The starting design was an antibody Fv set against a DUF4440 domain-containing protein from Streptosporangiales. Every structure and outcome here was computed, and none was confirmed by experiment.

Target: MVRHHRVIERWLSGAADPGEFAVFADAHDPGFELCAPDGRVLGAQDVLAEVRAAHGRAPGLTIDVRDVRVVAEAAGLQVVTYEEWHDGTSGRRATAVLSRGRWLHLQETRLPGGP

Starting design: VH: QVQLVQSGAEVKKPGSSVKVSCKASGGSLSDTIVSWVRQAPGQGLEWMGWIDPFDGETNYAQKFQGRVIITADESSNTAYMELNSLKSEDTAVYYCAKERSPLPFSQFYGNNFAFSIWGQGTMVTVSS VL: DIVLTQTPLSLPVSLGDQASISCRSSQSLLKKKGNNRLHWYLQKPGQSPKLLIYKVKYRFSGVPDRFSGSGSGTDFTLKISRVEAEDLGVYFCSQVSEDGTITFGAGTKLELK

Backbone model:
Amino acid sequence: MVRHHRVIERWLSGAADPGEFAVFADAHDPGFELCAPDGRVLGAQDVLAEVRAAHGRAPGLTIDVRDVRVVAEAAGLQVVTYEEWHDGTSGRRATAVLSRGRWLHLQETRLPGGP
Amino acid sequence: QVQLVQSGAEVKKPGSSVKVSCKASGGSLSDTIVSWVRQAPGQGLEWMGWIDPFDGETNYAQKFQGRVIITADESSNTAYMELNSLKSEDTAVYYCAKERSPLPFSQFYGNNFAFSIWGQGTMVTVSS
Amino acid sequence: DIVLTQTPLSLPVSLGDQASISCRSSQSLLKKKGNNRLHWYLQKPGQSPKLLIYKVKYRFSGVPDRFSGSGSGTDFTLKISRVEAEDLGVYFCSQVSEDGTITFGAGTKLELK
């Protein structure tokens, strides 16, 4: 969980070499779906394409993961909840389904924050 | 990348109102907050207010409170700034501006208000 | 409201000079939420402002490395190691407060002697 967010933080900030993208990509099940806060549903290919294109777009970005909790697990599946905060000012509450440690599904809800 | 295209120049009489549009293309208006900034001829930049298009929450600079209305229409991907009771000192170029989201599907990134995306500006001239 | 005071208001230079522009905040920008949200813009004649530096020291995409930012709290500096003709124009600093209020400095005009 925390390590995965360090990988994306390094990628977006430009600290990661281009070859490090595979670490991010390989963390996802081929059936991965993201349900964004605005209701869009994106498959693995769309998410990976957007993240690949975003290499180095956010120098100085910090991603802080808070309140990680395993809410259910069985037979190689885990359901995990957490908060994800960007630069300490923008937050979302997430529910993730992991299959054998790979991301299968992610649902995000915007946290109230204001400036 | 997101681009912001504003409505054309306007000439207005004192006491009237103006409504400037700011249309986003190449991405969602709702991914970051939209700010409005004006610049009188030969003067500096003056922040007027912002809207969070996700939930419609607004924040107005004290100077404009009661005269400015900022709105967003997600269906048209367009933000609006309306300034009422115009005076000659409201003659300015009006800009919309946004912070870039590094991931277009990752809304709400970047409450730093570092405006990397600006509209082309809309000249509003207030004269008799 | 947080006041940003830029000095100098006009900075005459020759091409190749080092330039230094100051932005002083009336309150510390070291906040529990949103530390040092201090940004720099360049506006060339007839153009929209362009972001140069954000969060004090991070260069925006495409900004040459001759631009650097430094500072913390109340005192911030933008430096240009060797001024080129395309660097001429008006430089603004900006900040956002915890209540969401945004202010700009009055600007510094970088111009040829």

Numbering runs sequentially along each chain. Binder residues are marked heavy or light, and all others belong to the target.

CDR-H3 formed the centre of the interface. Heavy L103 and F105 lay on a largely hydrophobic surface that included target L12, L34, L42, V47 and V51, while heavy S106, Q107 and N112 hydrogen-bonded to target R92, D38 and D87, respectively. From CDR-H2, heavy D52 made a salt bridge with target R110. The light chain reached the target's loops around P59, D87 and P115.

## Trial 1

Predicted binding after heavy Q107P and light E98N was on par with that of the parent sequence, so neither swap was kept. Proline still rested against target D38 but gave up glutamine's hydrogen bond to it and a backbone bond to R92. Light position 98 only grazed target P115, before and after.

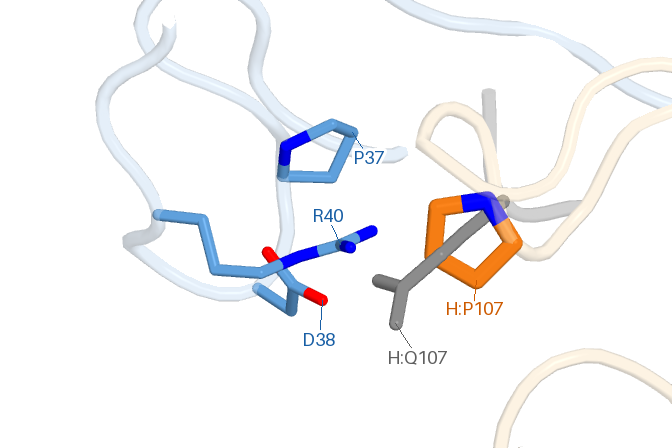
Heavy Q107P beside target P37, D38 and R40, with the old side chain gray, the new one orange and target residues blue. Only one of the repeated predictions is pictured each time, with dashes for its possible hydrogen bonds; the description keeps to bonds found in a majority of the models.

## Trial 2

Relative to the parent sequence, light R37S/E98Y was predicted to bind far worse. Light R37 had hydrogen-bonded to the backbone of target P115, which light E98 hardly reached. The variant could not be placed reliably, so blaming the lost arginine is only an inference.

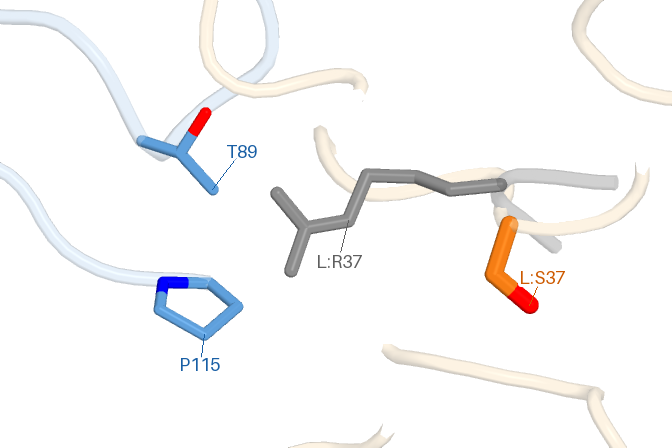
Light R37S near target T89 and P115.

## Trial 3

The heavy G110P variant was expected to gain affinity and became the parent sequence. Glycine had brushed target S90, and proline made no consistent contact, so it may have acted by restricting the loop's backbone. Nearby, heavy L103 reached target E50, and heavy F105 traded packing against L34, L42 and V47 for backbone hydrogen bonds to R40 and E50.

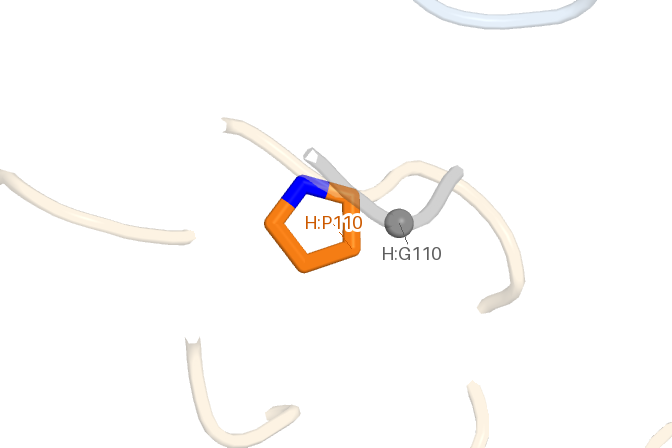
Heavy G110P, with no target residue close enough to draw.

## Trial 4

Modelled binding after heavy L103Y/P104N and light K33I was far worse than the parent's. Tyrosine kept leucine's contacts with target L12 and E50 but touched A54 instead of V51. Asparagine added a backbone hydrogen bond to E50, while heavy S106 lost its bonds to that residue. Isoleucine stayed against target T89 but could not replace lysine's hydrogen bond to G113. No swap could be singled out.

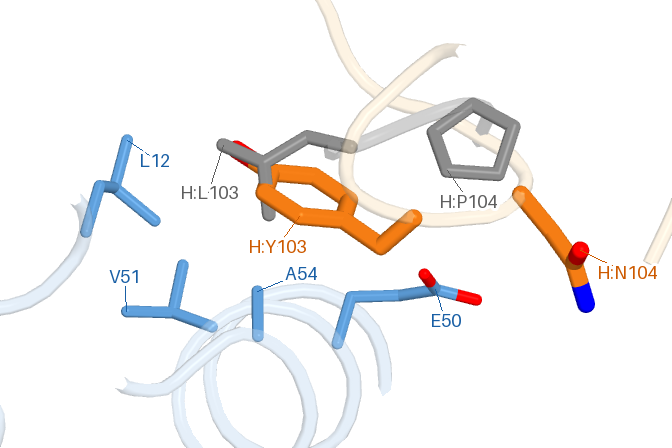
Heavy L103Y/P104N with target L12, E50, V51 and A54.

## Trial 5

Compared with the parent sequence, heavy P102V/Y109T was predicted to bind better and was carried forward. Where proline had touched only target A58, valine also met L12 and R57 and made a backbone hydrogen bond to R57. Threonine gave up tyrosine's packing on target R110, kept the backbone bond to S90 and added hydrogen bonds to H86 and R92. Either swap could have contributed.

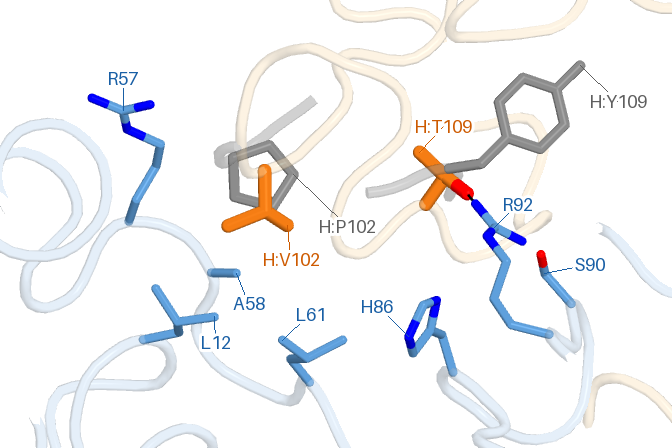
Heavy P102V/Y109T among target L12, R57, A58, H86, S90 and R92.

## Trial 6

The heavy V102I/P104K/N111S variant was expected to lose affinity. Isoleucine's packing shifted from target R57 to L61, lysine added backbone bonds to R40 and E50, and serine's side chain bonded to T89 where asparagine's had reached G114. Elsewhere, hydrogen bonds from heavy S106 to target R92 and from heavy Q107 to target E108 disappeared, perhaps outweighing the gains.

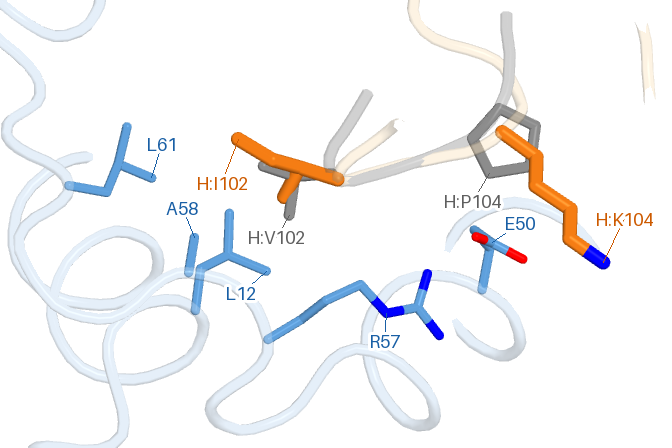
Heavy V102I/P104K with target L12, E50, R57, A58 and L61.

## Trial 7

Computed binding after light Y58Q was worse than that of the parent sequence. Both residues lay against target P59 and G60, so the contacts did not explain the loss. A flat ring may cover that loop better than a flexible amide.

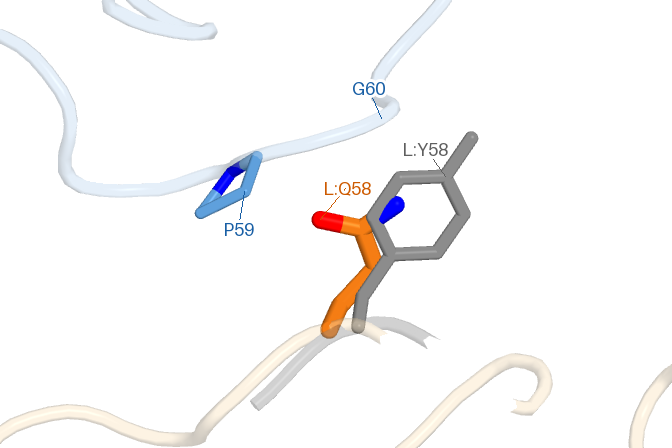
Light Y58Q against target P59 and G60.

## Trial 8

Relative to the parent sequence, heavy P104K/T109G was predicted to bind better, and both swaps stayed. Lysine kept proline's packing on target E50 and added a backbone hydrogen bond to it. Glycine lost threonine's bond to target R92 but retained the backbone bonds to H86 and S90, which need no side chain. Heavy F105 regained target L34 and V47, and heavy D55 formed a salt bridge with R110. The same lysine had appeared in the losing variant of trial 6, so its own value remained unclear.

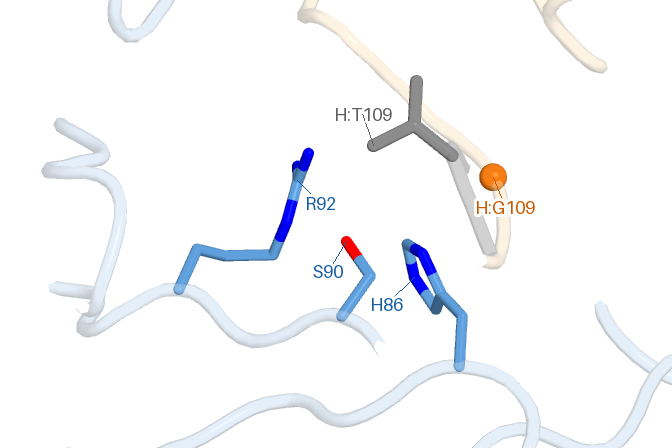
Heavy T109G beside target H86, S90 and R92.

## Trial 9

The heavy S106W variant was expected to lose affinity. Serine's hydrogen bonds to target R92 and E108 gave way to tryptophan packing in a pocket lined by L12, L61, I63, H86 and R92. Heavy F108 already occupied much of that pocket and now lost its contact with L12, suggesting that the rings competed for space.

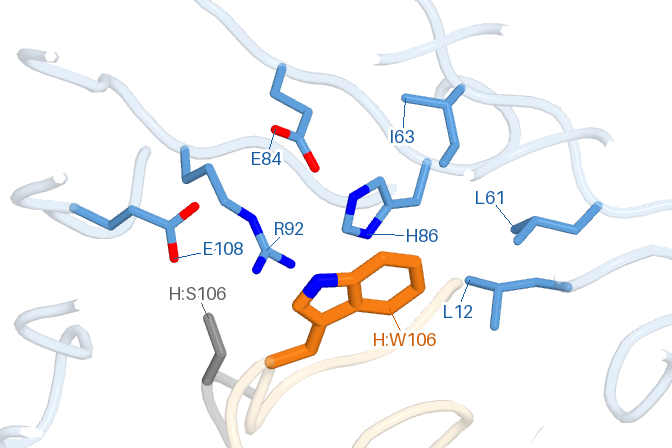
Heavy S106W among target L12, L61, I63, H86, R92 and E108.

## Trial 10

Predicted binding after heavy F108S was worse than the parent's. Phenylalanine had packed against target L12, I63 and H86, whereas serine bonded to R92 and touched R110. Heavy S106 also lost its hydrogen bonds to target R92 and E108. The new polar contacts probably could not make up for a vacated hydrophobic pocket.

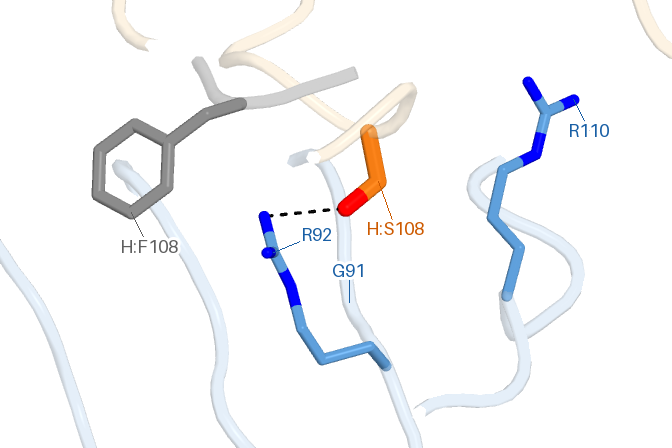
Heavy F108S near target G91, R92 and R110, with the old binder laid onto the new pose.

## Trial 11

Against the parent sequence, heavy S106W/Q107N/F108S was modelled to bind better, and it became the new parent. Tryptophan took over phenylalanine's contacts with target L12, I63 and H86, also packed on L61 and R92, and kept the backbone bond to R92. Heavy S108 hydrogen-bonded to target S90. Asparagine retained glutamine's hold on target D38, adding a bond to its backbone, packing on P37 and a backbone bond to R110.

Heavy S106W and F108S had each fared worse alone. Together they plausibly handed the pocket from one ring to another, although heavy Q107N was never isolated and may also have mattered.

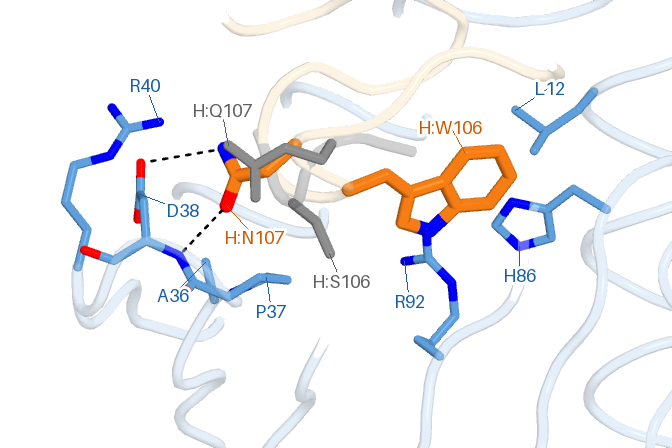
Heavy S106W/Q107N with target L12, P37, D38, H86 and R92.

## Trial 12

The heavy W106F/N107P/N111S variant was expected to lose a great deal of affinity. Phenylalanine lay against target P37 and R92, away from the hydrophobic residues that tryptophan had covered. Proline touched target D38 without any of asparagine's hydrogen bonds, and heavy position 111 remained peripheral. Both the lost packing and the lost bonds were likely causes.

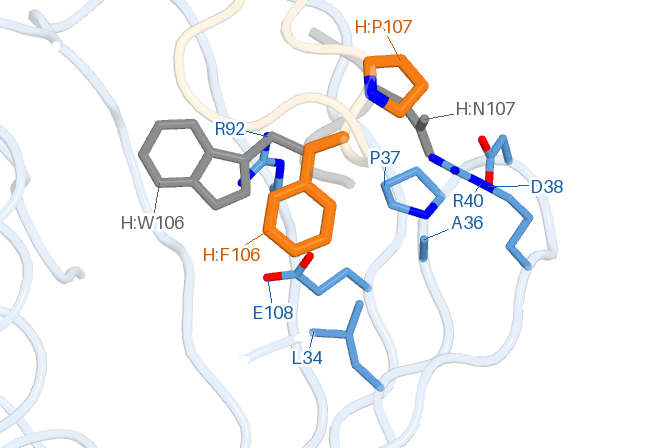
Heavy W106F/N107P near target P37, D38, R40 and R92.

## Trial 13

Computed binding after heavy S108E was about level with that of the parent sequence, which stayed in place. Glutamate kept the hydrogen bond to target S90 and added salt bridges to R92 and R110. The cost of stripping water from these charges may have offset their attraction.

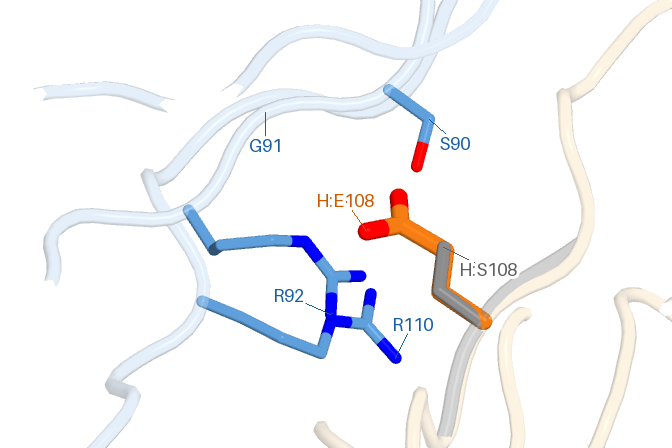
Heavy S108E beside target S90, R92 and R110.

## Trial 14

Relative to the parent sequence, heavy W106E with light V96S was predicted to bind far worse. Glutamate formed a salt bridge with target R92, but it lost tryptophan's packing and sat near the like charge of target E108. Light position 96 had no stable target contact in either form, making the heavy swap the likelier cause.

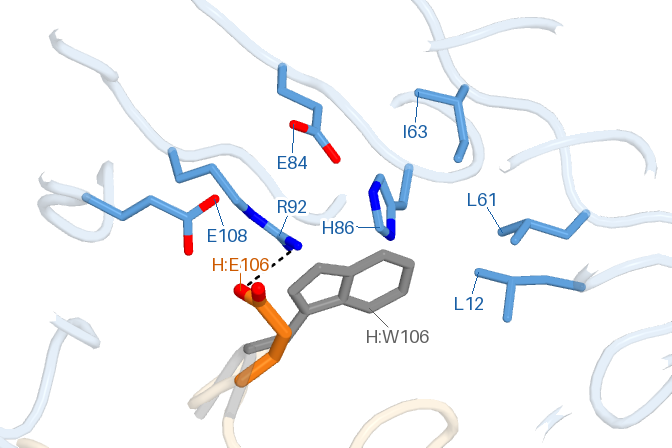
Heavy W106E among target L12, L61, I63, H86, R92 and E108.

## Trial 15

The heavy W106Y variant was expected to suffer a large loss of affinity. Tyrosine still touched target H86 and R92 but missed L12, L61 and I63 and lost the backbone bond to R92. Heavy N107, S108 and P110 also lost hydrogen bonds. The pocket apparently suited tryptophan's larger ring system better than a phenol.

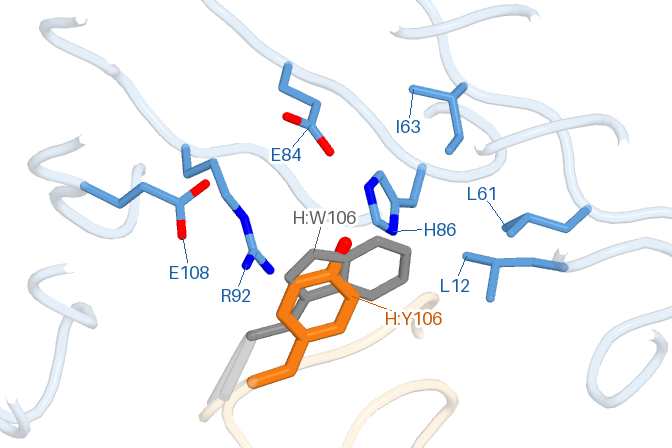
Heavy W106Y among target L12, L61, I63, H86 and R92.

## Trial 16

Modelled binding after heavy E57L/L103R/N112R was far worse than the parent's. Heavy L103 had packed against target L12, E50 and V51, heavy N112 had bonded to D87, and heavy E57 had only skimmed G114. No dependable structure emerged for the new complex. Placing arginine on a largely hydrophobic patch was one possible cause.

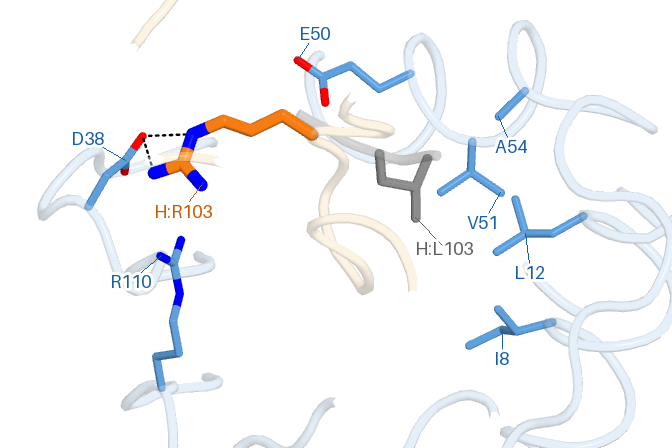
Heavy L103R with target I8, L12, E50, V51 and A54.

## The resulting design

The best design came from trial 11 and was predicted to bind far better than the start, with a confidently modelled interface. It carried heavy P102V/P104K/S106W/Q107N/F108S/Y109G/G110P, all in CDR-H3.

Final design: VH: QVQLVQSGAEVKKPGSSVKVSCKASGGSLSDTIVSWVRQAPGQGLEWMGWIDPFDGETNYAQKFQGRVIITADESSNTAYMELNSLKSEDTAVYYCAKERSVLKFWNSGPNNFAFSIWGQGTMVTVSS VL: DIVLTQTPLSLPVSLGDQASISCRSSQSLLKKKGNNRLHWYLQKPGQSPKLLIYKVKYRFSGVPDRFSGSGSGTDFTLKISRVEAEDLGVYFCSQVSEDGTITFGAGTKLELK

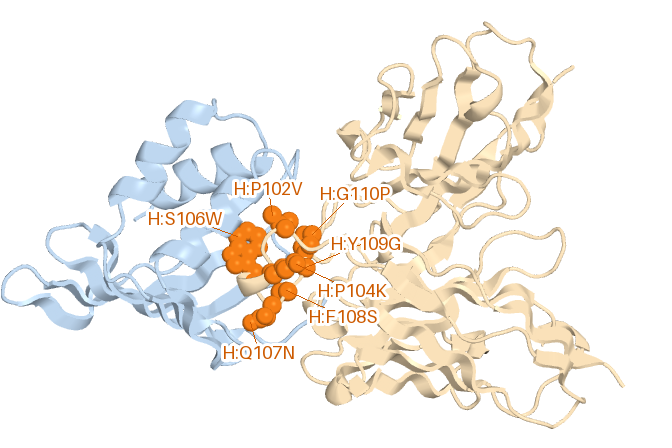
The whole final complex, with the target pale blue, the binder pale orange and side chains that differ from the start as orange spheres.

## What the target wants

The predictions favored one large aromatic side chain in the target pocket formed by L12, L61, I63 and H86. The best arrangement was heavy W106, with heavy N107 bonding to target D38 and serine or glutamate at heavy 108. Hydrophobic heavy V102, L103 and F105 covered the adjoining surface. Proline was favored over glycine at heavy 110, and heavy G109 held target S90 through its backbone.

Around this core, the favored design kept heavy D52 against target R110, heavy N112 and light K55 against target D87, and light R37 against target P115. Tyrosine was preferred to glutamine at light 58, over target P59 and G60.

The predictions disfavored leaving the pocket empty, crowding it with rings at both heavy 106 and 108, or replacing the tryptophan with a smaller ring or an acid. Variants that replaced heavy L103 or light R37 also fared badly, though always alongside other swaps. Extra salt bridges from heavy 108 brought no predicted gain.